The target is a Sel1 repeat family protein from Gloeobacterales cyanobacterium ES-bin-313: MSALREGIEAFEEGSFSAALVLLEPFALQGNAQAQCLLGNIYHLNLGGLGDPSKALFWYLSASQQGYSVATNNLAGLYLSGECGVEKDANRSKELYLKAREQGFIHA

The starting binder is a 116-residue nanobody: QVQLVESGGGLVQPGGRLRLSCAASGFTLRKYNVQWYRQSPGTERELVAAINSKDGSTDYGDSVKGRFTISRDNAKTTVYLEMNSLKPEDTATYYCSAFRLFFLYWGRGTQVTVSS

This is the structural model for those sequences.
């Protein structure tokens, strides 16, 4: 089992501190899935690890690589005005459309 | 088409009760971890309650522990927040959020006002 897969499994099990430690090296190396999961940990304060500025940073990093789920999550930040961004319904709409262009499919 | 919708907010007197509902349109909440957050103007969002999708375990913020209960219906399509012994400091917009791995959804919020 790869270290990336171990980090994803830790996230799914709710072991968010372990997930952060396992996923961060991959996020730093540009892995968009890891970046998106770090975004979720920091955004939702999972495991008490919340950090709005880091949530924005990681969602942006994954979205800039074309990772559609991160673009969708980023759109949500602008819809509500969270994580240091000002509420901007037009930008949110543009990002939701961009996520669909990047292949976003609701699951 | 895919969205979370909160309902059940309103005006209530101190000591009163409310039940909030969170329902998904276009997907099922069965596989999702669901949380309630609340936010007053000028503050950061605060976690109120959470229910885990895998084992159904729950967690609560310290300020609401013993007064609020998060639950799912039998079909696991709706998540509830039962709020008892409401206080003026519980006044906030309450948001439902659901996540599963990468996927994250938020509702638009429902207002709860506790006023004498």
């Amino acid at each position: 089992m790869s270290a990336l897969r171990e980090g994803i499994e830790a996230f799914e099990e709710g072991s968010f501190s372990a997930a952060l430690v396992l996923l961060e090296p991959f996020a730093l190396q540009g892995n968009a899935q890891a970046q998106c999961l770090l975004g979720n940990i920091y955004h939702l304060n999972l495991g008490g690890l919340g950090d709005p500025s880091k949530a924005l940073f990681w969602y942006l990093s994954a979205s800039q690589q074309g990772y559609s789920v991160a673009t969708n999550n980023l759109a949500g930040l602008y819809l509500s005005g969270e994580c240091g961004v000002e509420k901007d319904a037009n930008r949110s709409k543009e990002l939701y459309l961009k996520a669909r262009e990047q292949g976003f499919i609701h699951a | 088409q895919v969205q979370l919708v909160e309902s059940g907010g309103g005006l209530v007197q101190p000591g009163g009760r409310l039940r909030l509902s969170c329902a998904a349109s276009g997907f099922t909440l069965r596989k999702y971890n669901v949380q309630w957050y609340r936010q007053s103007p000028g503050t950061e969002r605060e976690l109120v309650a959470a229910i885990n999708s895998k084992d159904g375990s729950t967690d609560y913020g310290d300020s609401v522990k013993g007064r609020f209960t998060i639950s799912r219906d039998n079909a696991k399509t709706t998540v509830y927040l039962e709020m008892n012994s409401l206080k003026p400091e519980d006044t906030a917009t309450y948001y439902c959020s659901a996540f599963r791995l990468f996927f994250l959804y938020w509702g638009r919020g429902t207002q709860v006002t506790v006023s004498s």

The site spans several target helices and loops, with hydrophobic side chains (F11, L37, L44, L46, V69, F104) alongside the polar N40 and N73. The nanobody engages it mainly through CDR3, with help from the framework. Numbering is sequential along each chain and follows no antibody scheme. All structures and outcomes here are predictions, with no measured affinities behind them. Each mutant is compared with the baseline, the best design up to that point.

The first change is R100→V in CDR3, where the arginine only grazes target A107. Predicted binding is sharply reduced, and the mutant cannot be placed reliably on the target. So light a contact does not explain the loss; the arginine may support the loop's shape.

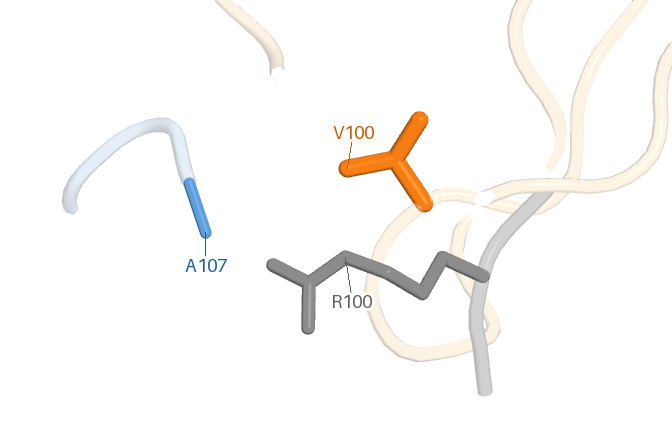
R100→V overlaid on the earlier design's pose near target A107, with the old side chain gray, the new one orange and target residues blue. These views use one predicted model apiece and draw its polar contacts as dashes; the description keeps to bonds found in a majority of the models.

L101→V shortens a CDR3 leucine that lies against target I8, F11, E12 and L37 while its backbone hydrogen-bonds to N40. This is predicted to impair binding severely. No dependable binding mode emerges, perhaps because valine lacks the reach to cover that patch.

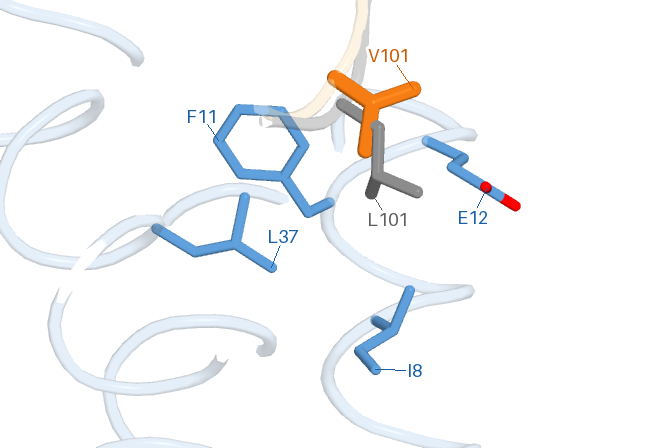
L101→V with target I8, F11, E12 and L37.

L101→Q offers the same patch a longer, polar side chain. It is far inferior by the score, and its placement is also uncertain. Together, the two mutants suggest that this loop needs both the shape and the hydrophobicity of leucine.

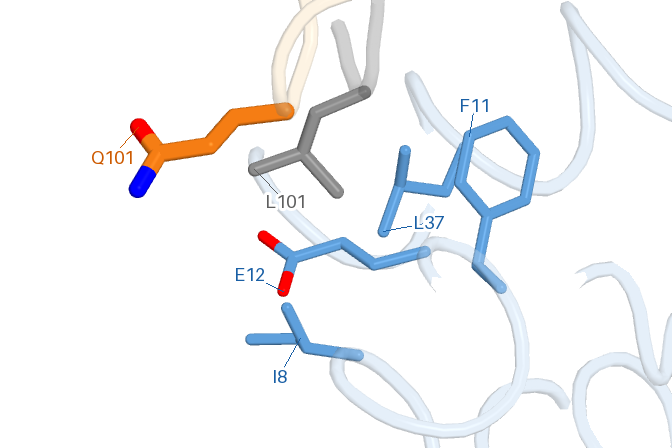
L101→Q with target I8, F11, E12 and L37.

F99→Y adds a hydroxyl to the CDR3 ring resting on target F11, L44 and L46. The change is predicted to improve binding and joins the baseline. Tyrosine touches the same residues, so the contacts leave the gain unexplained, though a polar tip might suit a partly exposed ring.

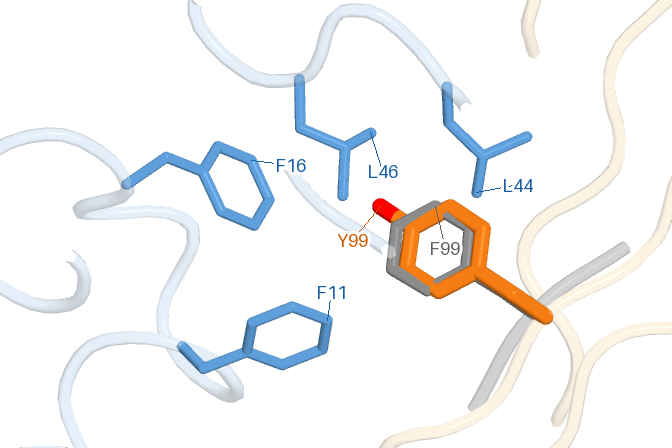
F99→Y among target F11, F16, L44 and L46.

F102→G removes a CDR3 ring that contacts target Q33, C36, L37 and V69, at a position whose backbone hydrogen-bonds to N40 and N73. Predicted binding is improved, and glycine is carried forward. The backbone bonds survive and binder K54 now meets target E12, although binder L101 leaves target I8 and F11, and binder Y37 stops leaning on target L44. Losing the ring may let the loop settle in a way that outweighs the lost contacts.

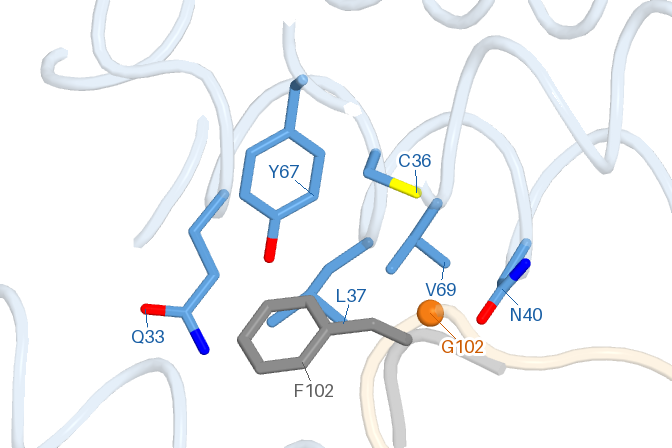
F102→G with target Q33, C36, L37, N40, Y67 and V69.

L104→I moves the branch point of a CDR3 side chain that touches target L44. Predicted binding is essentially unchanged, so leucine stays. Isoleucine reaches target N40, H43 and N73 as well as L44, but binder K54 loses target E12, and these effects may cancel.

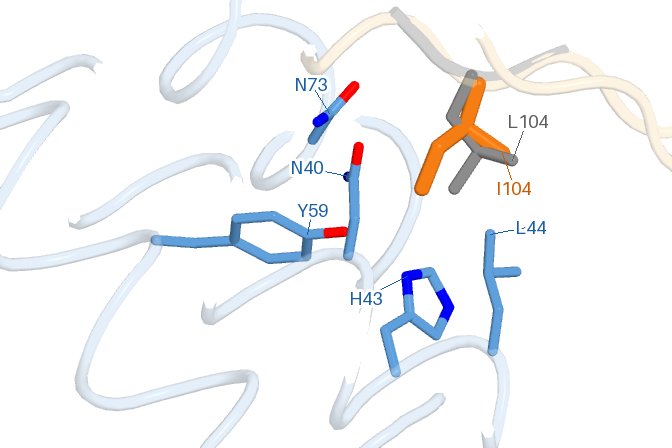
L104→I with target N40, H43, L44, Y59 and N73.

In CDR1, Y32→N replaces a tyrosine that sits against target A107 and hydrogen-bonds to its backbone. This is expected to reduce affinity greatly. The mutant has no convincing docked arrangement, plausibly because asparagine, though able to hydrogen-bond, is too short to stand in for the ring.

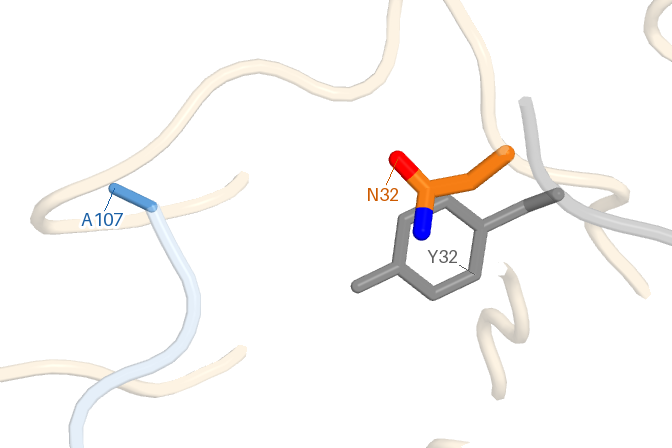
Y32→N beside target A107.

Y99→V puts a small branched residue in place of the ring covering target F11, L44 and L46. It is predicted to diminish binding markedly. Valine holds only F11, while binder Y32 loses target A107 and binder K54 loses target E12. New contacts from binder Y37, R45 and N52 apparently cannot compensate, suggesting that the ring helps position the wider interface.

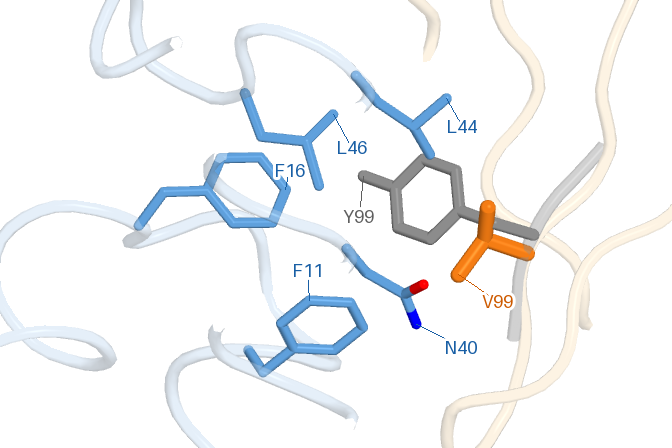
Y99→V with target F11, F16, N40, L44 and L46.

D55→N neutralizes a CDR2 aspartate that has no consistent contact with the target. The change is expected to enhance affinity and becomes part of the baseline. The asparagine hydrogen-bonds to the backbone of target E13. Its amide can donate a hydrogen bond where aspartate's carboxylate cannot, and removing a negative charge probably eases repulsion from target E12 and E13.

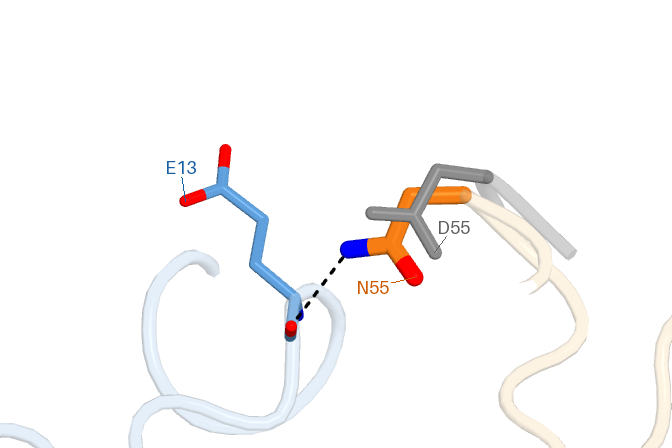
D55→N beside target E13.

Y99→V is now tried with N55 present, again removing the ring from target F11, L44 and L46. The mutant is inferior by the score. This time valine touches target N40 and L44. Binder Q35, Y37 and Y105 gain contacts, but Y32 no longer rests on target A107, and binder K54 loses its salt bridge to target E13. Valine again seems too small to span the patch.

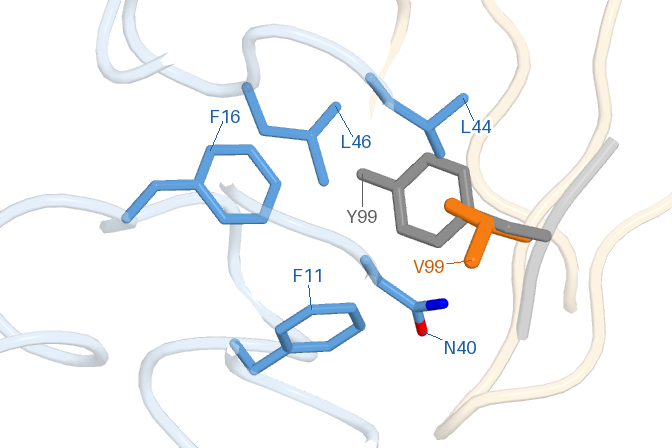
Y99→V in the N55 background, with target F11, F16, N40, L44 and L46.

Y32→V substitutes a small hydrophobe for the tyrosine that touches and hydrogen-bonds to target A107. Predicted binding is greatly reduced. Valine finds no lasting partner, and binder Y105 loses its hydrogen bond to target H106, although binder K54 gains a salt bridge to target E9. With asparagine also disfavored, the position probably needs tyrosine's reach, and perhaps its hydroxyl.

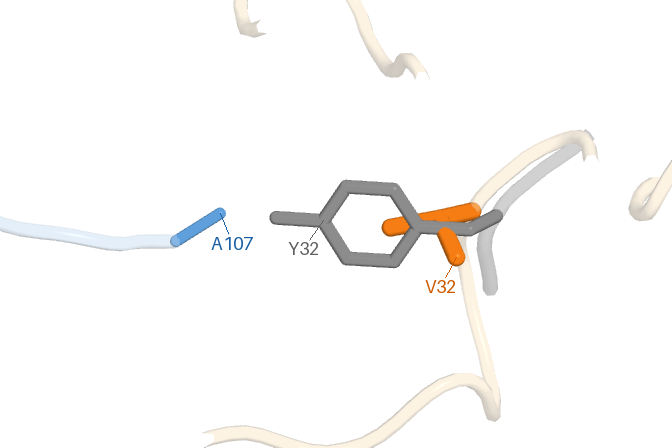
Y32→V beside target A107.

Y99→M exchanges the ring on target F11, L44 and L46 for a flexible hydrophobic chain. This is predicted to impair binding substantially. Methionine reaches F11, N40 and L46 but misses L44. Binder Y37 now leans on that leucine, while binder Y32 loses its packing against target A107. Hydrophobicity alone appears insufficient, and a broad, rigid ring is the likelier requirement.

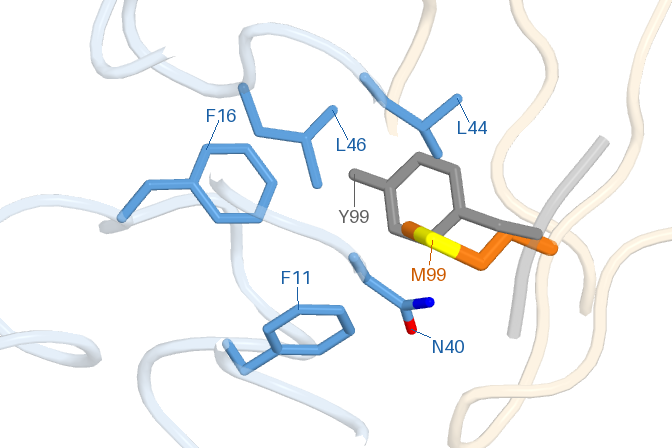
Y99→M with target F11, F16, N40, L44 and L46.

F103→W enlarges the CDR3 aromatic nestled against target V69, F104 and A107. The mutant is about level by the score, and the baseline keeps phenylalanine. Tryptophan retains those contacts and adds a hydrogen bond to the backbone of target I105. There seems to be room for it, but the new bond may only repay the cost of displacing water.

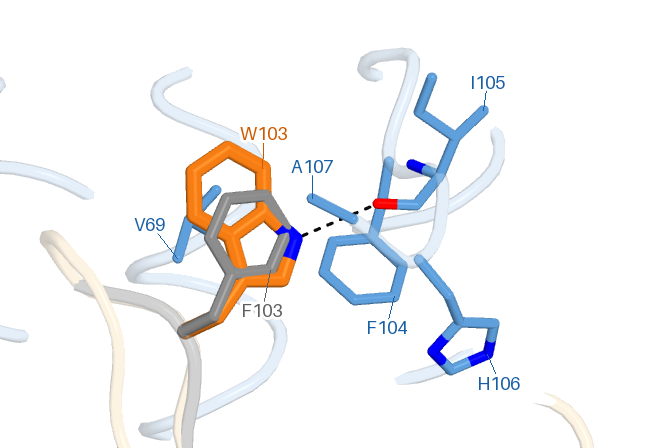
F103→W with target V69, F104, I105, H106 and A107.

G102→Y returns a ring to the position where glycine makes only backbone hydrogen bonds, to target N40 and N73. It is far inferior by the score. Tyrosine keeps those bonds and touches target Q33, C36, L37 and V69, much as phenylalanine does. Binder R45, L101 and W106 gain contacts, but N52 and K54 lose target E12, and binder Y32 stops resting on target A107. Both aromatics trail glycine, which suggests that bulk here compromises the fit of CDR1 and CDR2.

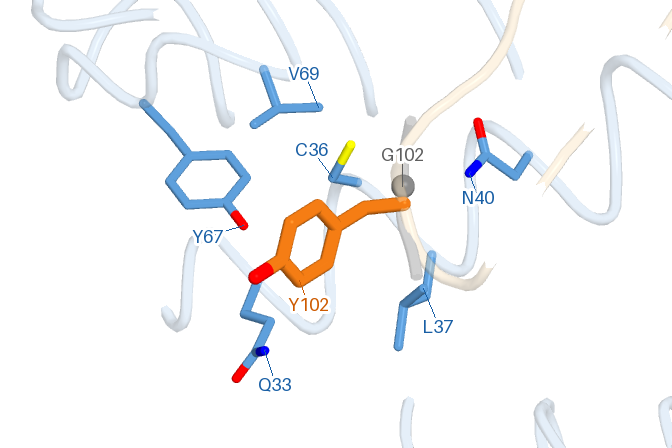
G102→Y with target Q33, C36, L37, N40, Y67 and V69.

Q35→F places an aromatic at the end of CDR1, where glutamine just brushes target L44. The change is predicted to diminish binding drastically, and no trustworthy complex results. That faint contact offers little explanation, but a rigid ring might crowd the nanobody's own CDR3.

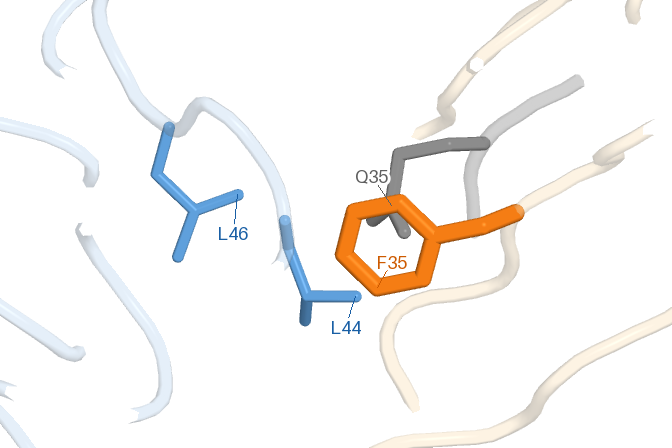
Q35→F near target L44 and L46.

L104→I is repeated with N55 present, the leucine still touching target L44. Predicted binding is again about the same, and leucine is retained. Isoleucine contacts target N40 as well as L44, so either isomer seems to fill the space adequately.

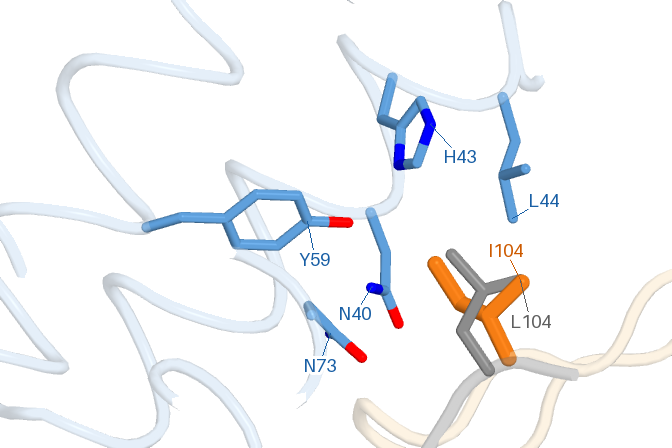
L104→I in the N55 background, with target N40, H43, L44, Y59 and N73.

The best design overall combines F99→Y, F102→G and D55→N. It is far superior to the start by the score, and its interface is predicted with confidence.

Its sequence is: QVQLVESGGGLVQPGGRLRLSCAASGFTLRKYNVQWYRQSPGTERELVAAINSKNGSTDYGDSVKGRFTISRDNAKTTVYLEMNSLKPEDTATYYCSAYRLGFLYWGRGTQVTVSS

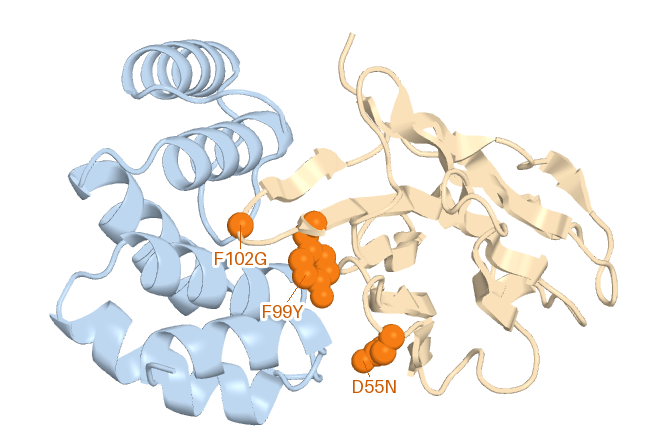
The whole final complex, with the target pale blue, the binder pale orange and the side chains that differ from the start as orange spheres.

For this target, the predictions favor a CDR3 with an aromatic at 99, preferably tyrosine, spanning target F11, L44 and L46, and glycine at 102, whose backbone bonds to target N40 and N73. Between them, binder R100 and L101 are best kept. Position 103 accepts phenylalanine or tryptophan against target V69, F104 and A107, and position 104 accepts leucine or isoleucine against target L44.

Around that core, they favor binder Y32 reaching target A107, and a CDR2 that meets the acidic target E12 and E13 with neutral amides (N52, N55) and a positive charge (K54). Supporting contacts, whose importance is untested, join binder V2 and Y105 to target H106, binder Y37 and W106 to target L44, and binder R45 to target E82. The predictions disfavor small residues at binder position 32, phenylalanine at 35, aspartate at 55, valine or methionine at 99, and a ring at 102, even though that ring touches more of the target.